# Designing a minibinder for ribosomal protein uS8

The target is small ribosomal subunit protein uS8.

Target sequence: MRLDPLADALTVISNASMVGKNEVTVRIASKLLGRVLKILKDEGYIGDFEFIEDGRGNAFKVKLIGRINKIGAIKPRFKVKKDEFEYWERRYLPAENVGILIVSTSKGVMTNRDAKKMGIGGVLIAYCY

Starting binder sequence: GEDSEEELEILRAELNLLAEELEDYIEYYEEHPFSPEEKEEMREYMEEIREEMAEVEAELAAQ

Every structure and change in binding described here is a computer prediction, and none has been measured.

1. The binder mutant E21Q/Y28M/H32G leaves computed binding about where it was. On the first helix, Q21 trades a salt bridge with target R77 for a hydrogen bond, while M28 keeps target I28 and swaps G57 for L3 and P5. In the binder's loop, G32 gives up the histidine's hydrogen bonds to the target backbone at G55 and R56. Gains and losses may cancel, and the starting design remains the baseline.

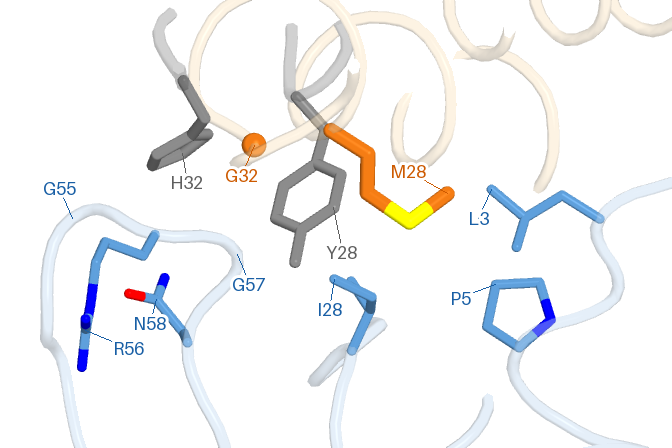
Y28M and H32G near target L3, P5, I28 and G55 to N58, with old side chains gray, new ones orange and target residues blue. Throughout, dashed lines are the polar contacts of just the one model drawn; the text counts only contacts that most of the models share.

2. L17F/E20G/E44Q comes out behind in the prediction. F17 retains the leucine's contacts with target L32, R77 and S104 and adds I125, but G20 loses both the salt bridge to target R35 and the contact with K31. Binder position 44 was hardly involved. The binder shifts, and its D24 loses a salt bridge to target K31, so weaker charge pairing is a plausible cause.

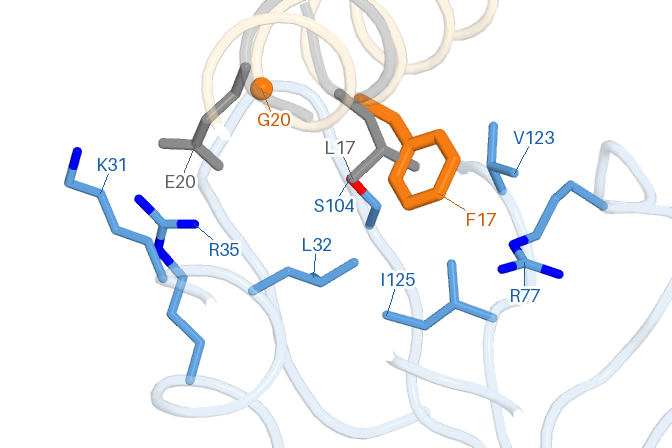
L17F and E20G among target K31, L32, R35, R77, S104 and I125.

3. With I10D, computed binding drops sharply. The isoleucine lies against target K79, K81, G121 and G122, whereas the mutant cannot be placed reliably on the target. Nearby lysines might seem to invite an acid, but their hydrocarbon stems and the exposed glycine backbone probably form a surface better suited to a nonpolar side chain.

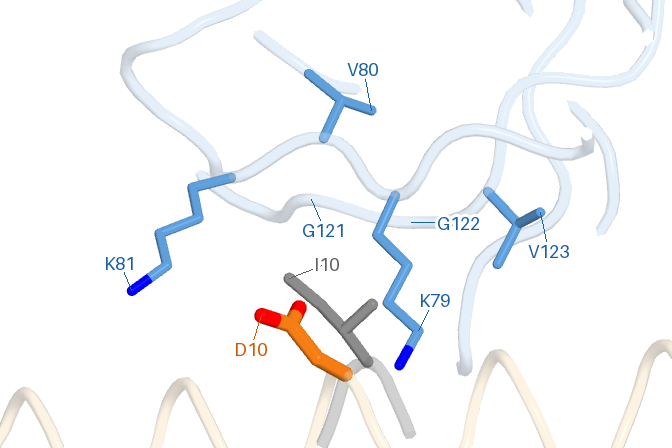
I10D beside target K79 to K81 and G121 to V123.

4. E6D/E7T/Y45M is about as likely to bind as the baseline, by the model, and is not kept. D6 still touches target K81 and K82 but lacks the hydrogen bond to the K82 backbone, and T7 loses the salt bridge to K81. On the second helix, M45 meets target R2 instead of L3, D4 and P5. A new salt bridge from binder E27 to target K31 may offset some of this.

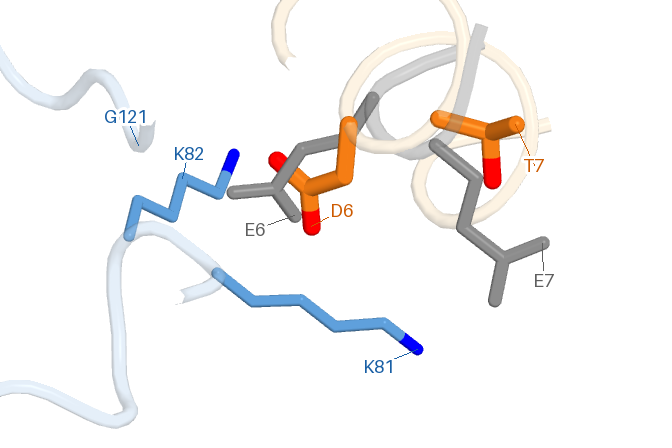
E6D and E7T with target K81, K82 and G121.

5. L17K/Y28R/E44I is predicted to diminish binding severely. No dependable complex emerges, so only the old contacts offer clues. Binder L17 sits against target L32, R77 and S104, where a lysine would bring positive charge close to an arginine. That is a likely problem, though removing the Y28 ring from target I28 and G57 could also matter. E44 only grazed target M1.

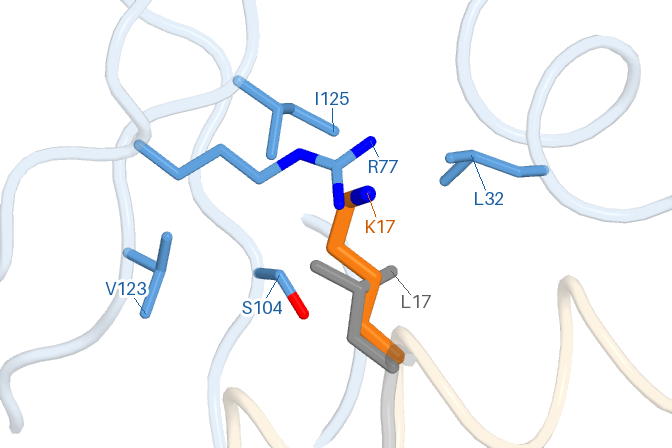
L17K with target L32, R77, S104, V123 and I125.

6. I10H/Y28N/P33Y falls far behind in the prediction, with no trustworthy placement on the target. Histidine puts a polar ring where I10 met target K79, K81, G121 and G122, and asparagine offers target I28 less surface than Y28 did. Binder P33 had only marginal contact. The result echoes I10D, although the three substitutions cannot be separated.

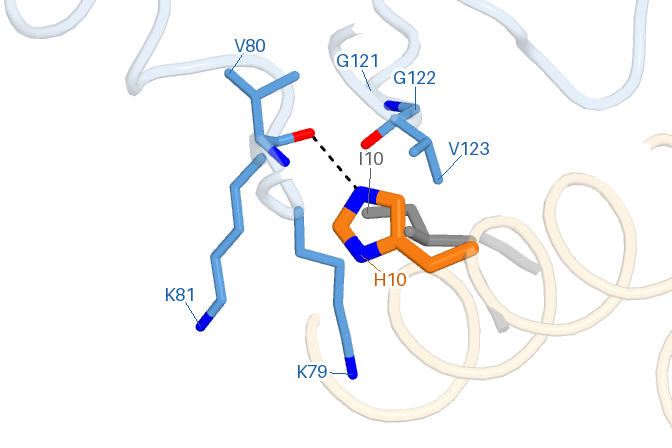
I10H next to target K79 to K81 and G121 to V123.

7. Computed binding goes down with E21T/D24Y/P33Y. The short T21 scarcely reaches target R77, ending that salt bridge. Y24 exchanges the aspartate's salt bridge and backbone hydrogen bond with target K31 for contacts with P5, I28 and S30, and Y33 finds no lasting partner. The added aromatic surface seems not to repay the loss of two acids facing basic residues.

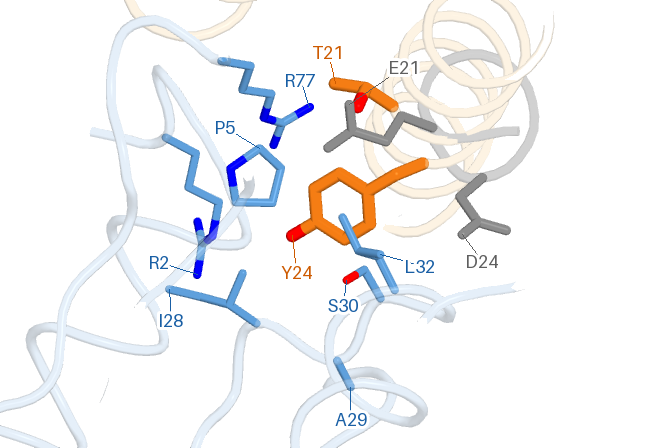
D24Y and E21T near target P5, I28, S30, L32 and R77.

8. E7D makes no real difference to predicted binding, so E7 stays. The shorter aspartate no longer rests against target K81 but still forms the salt bridge, suggesting that this position tolerates an acid of either length.

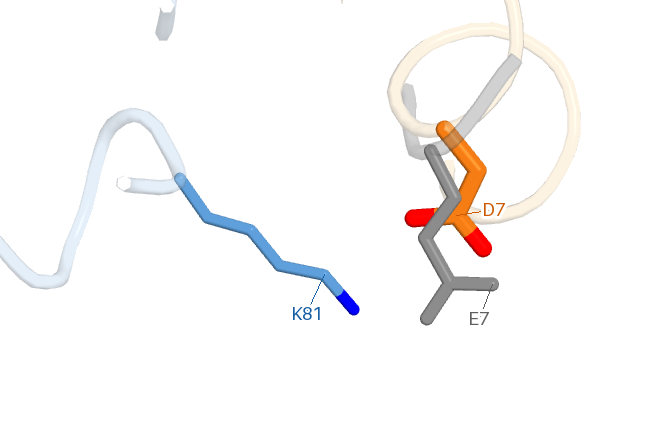
E7D alongside target K81.

9. E9R comes out ahead in the prediction and becomes the baseline. The glutamate on the first helix leaned on target S106 and hydrogen-bonded to it, whereas the arginine only brushes that serine. The contacts do not explain the gain, but the original hydrogen bond is evidently dispensable.

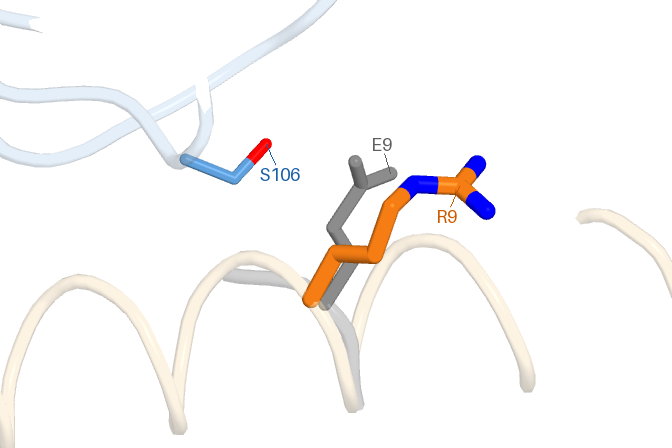
E9R beside target S106.

10. E6F, made on the new baseline, is far less likely to bind, by the model. E6 lies along target K81 and K82 and hydrogen-bonds to the K82 backbone, while the mutant has no convincing bound arrangement. Phenylalanine's side chain cannot make that bond or complement the lysines' charge, and its bulk may fit poorly.

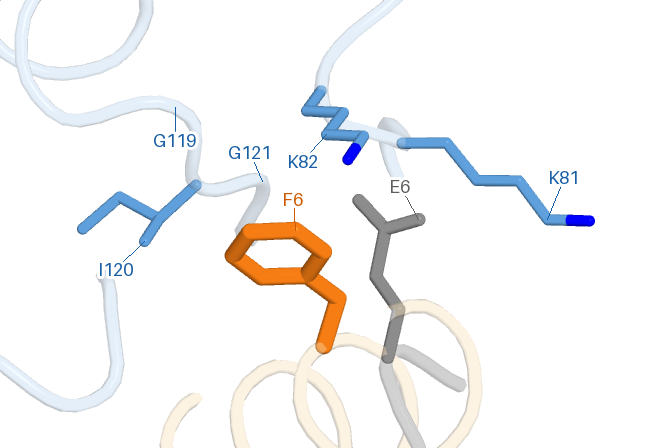
E6F with target K81, K82 and G119 to G121.

11. A13G/E31N/E44R is predicted to boost binding, and all three substitutions join E9R in the baseline. G13 gives up the alanine's contacts with target T105 and S106, N31 loses a glancing touch on target G55, and position 44 has no persistent contact before or after. Removing a methyl group might let the first helix settle closer, but no new contact accounts for the gain.

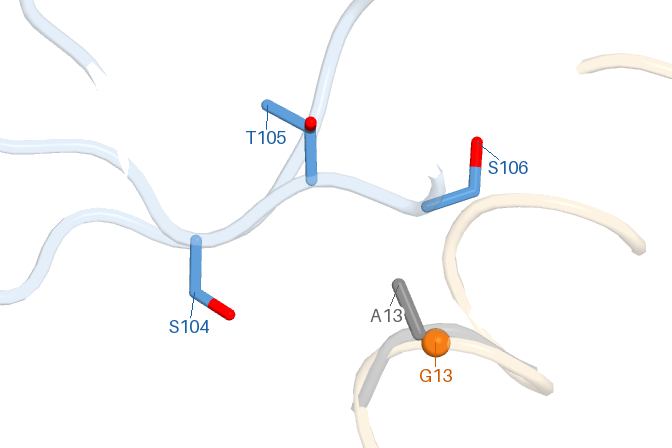
A13G opposite target S104, T105 and S106.

12. With R12E/Y28M/F34Y, computed binding goes up, and this mutant becomes the baseline. In the binder's loop, F34 touched target I28 and R56. Y34 lies against I28, G57 and N58 and hydrogen-bonds to the target backbone at A29 and N58. M28 gives up the bond that Y28 had by now formed to A29 and sits against target I28 and S30, while position 12 stays off the interface. The new hydroxyl may anchor the loop, though its effect is not isolated.

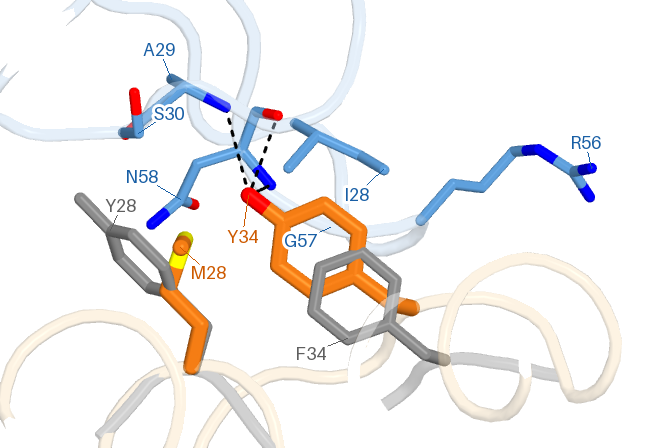
F34Y and Y28M near target I28 to S30 and R56 to N58, with the old binder laid onto the new pose.

13. E6D/R9N/E21Q lands far behind the baseline in the prediction. D6 preserves the contacts with target K81 and K82, and N9 gains a hydrogen bond to target S106 and a contact with I120. Q21, however, leaves target L32 and holds R77 by a hydrogen bond instead of a salt bridge. The binder shifts, and its E7 parts from target K81. The lost charge pairs may contribute, as may the removal of R9.

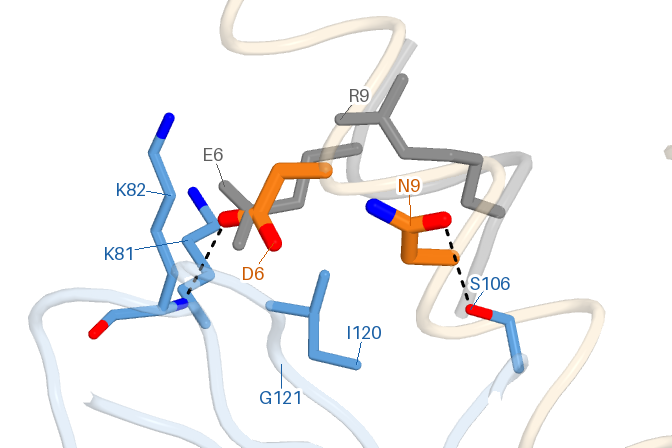
E6D and R9N with target K81, K82, S106, I120 and G121.

14. E20L sends computed binding steeply down. Leucine makes contact with target L32 and R35 but cannot replace the glutamate's salt bridge to R35. The binder moves, gaining hydrogen bonds to target S104 and T105 while its E7 and L11 lose target K81 and K79, respectively. This single substitution suggests that the acid at position 20 helps hold the whole helix in register.

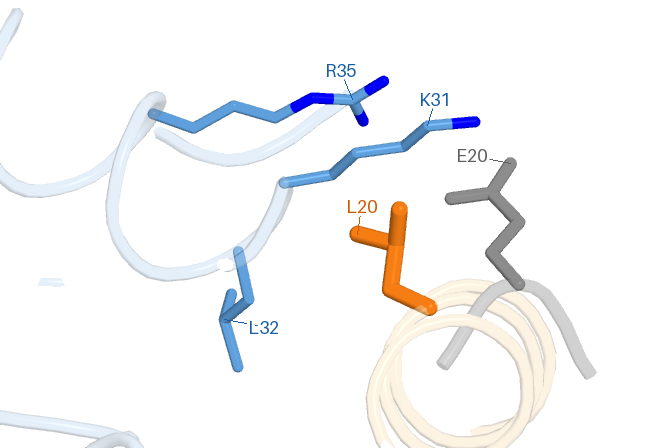
E20L facing target K31, L32 and R35.

15. By the model, E6D/E52Q/E57R is less likely to bind. D6 loses the backbone hydrogen bond to target K82 and only skims that residue, and binder E7 loses its salt bridge to target K81. Positions 52 and 57 on the second helix have no stable target contact in either form. The shorter reach of aspartate is a reasonable suspect, although mutant 4 tolerated it in another background.

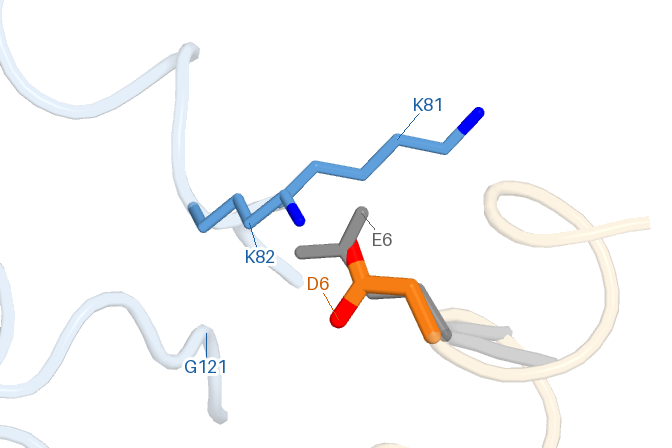
E6D near target K81, K82 and G121.

16. E6D/E21Q/E52Q is predicted to diminish binding greatly. Here D6 keeps its hold on target K81 and K82, but binder E7 again loses K81. Q21 drops target L32 and reduces the R77 salt bridge to a hydrogen bond. E6D and E21Q each appeared in a neutral mutant of the starting design, so their cost may depend on this baseline or on losing both salt bridges together.

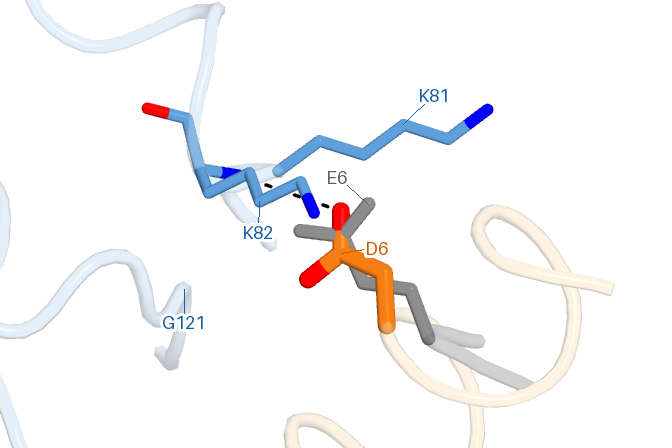
E6D shown with target K81, K82 and G121.

17. R9N alone brings a large fall in computed binding. R9 has no lasting target contact in the baseline, and N9 only just reaches target S106. Farther away, binder P33 loses target G55 and G57, and Y34 loses its hydrogen bond to target A29. Arginine now outperforms both glutamate and asparagine, perhaps through longer-range charge effects or helix stability, but local contacts give no explanation.

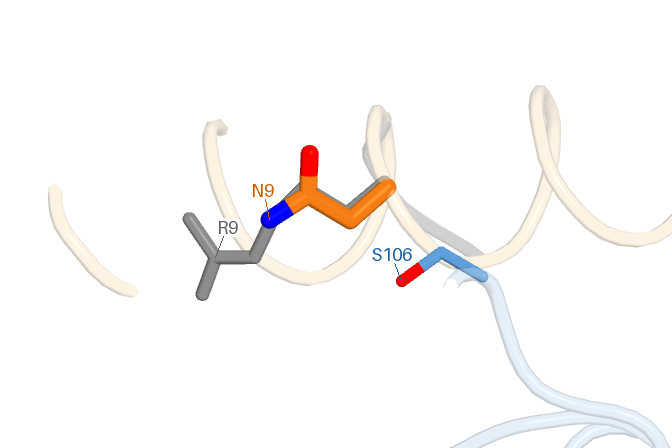
R9N next to target S106.

18. R9N/H32G/E52Q comes out behind in the prediction. G32 loses the histidine's hydrogen bond to target N58, the neighboring P33 exchanges target R56 for N58, and binder E38 leaves target I28. Neither position 9 nor 52 holds the target before or after. R9N could account for the decline, though it is unclear why the combination suffers less than R9N alone.

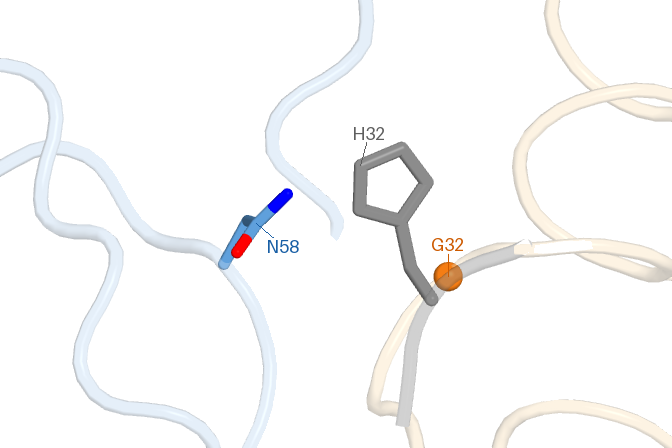
H32G beside target N58.

The best design overall is mutant 12, which carries E9R/R12E/A13G/Y28M/E31N/F34Y/E44R. By the model, it is far more likely to bind than the starting design, and its interface is predicted with confidence.

Final binder sequence: GEDSEEELRILEGELNLLAEELEDYIEMYENHPYSPEEKEEMRRYMEEIREEMAEVEAELAAQ

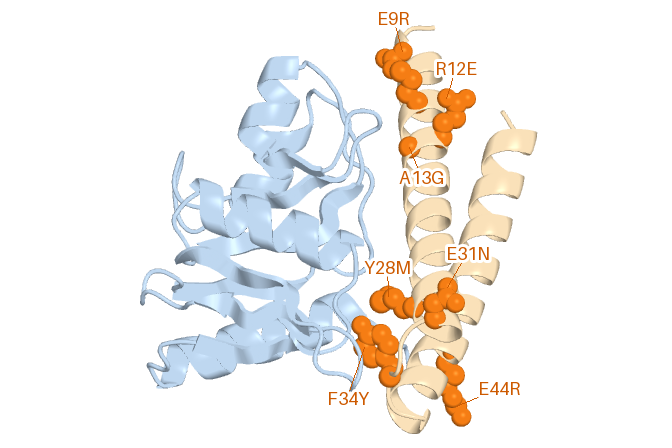
The whole final complex, with the target pale blue, the binder pale orange and side chains that differ from the start as orange spheres.

Against uS8, the predictions favor a helix that presents acids to the target's basic residues. Binder E7 pairs with target K81, E14 with K79, E20 with R35 and E21 with R77, while E6 and D24 hydrogen-bond to the target backbone at K82 and K31. Single substitutions give the clearest support to E6 and E20, and position 7 also accepts aspartate. Among the acids, the model prefers nonpolar side chains: I10 against target K79, K81, G121 and G122 and, less certainly, L17 near target S104.

Around target I28 and the G55 to N58 loop, the favored arrangement combines nonpolar contact with backbone hydrogen bonds, supplied by binder M28, P33 and Y34. Binder Y25 and Y45 cover target P5. Arginine is preferred at position 9 despite having no steady partner, whereas E12, G13, M28, N31, Y34 and R44 are supported only as members of groups.

The predictions argue against aspartate or histidine at position 10, lysine at 17, phenylalanine at 6, asparagine at 9, and E6D together with E21Q. They also discourage trading the helix's salt bridges for extra nonpolar contact, most clearly at position 20.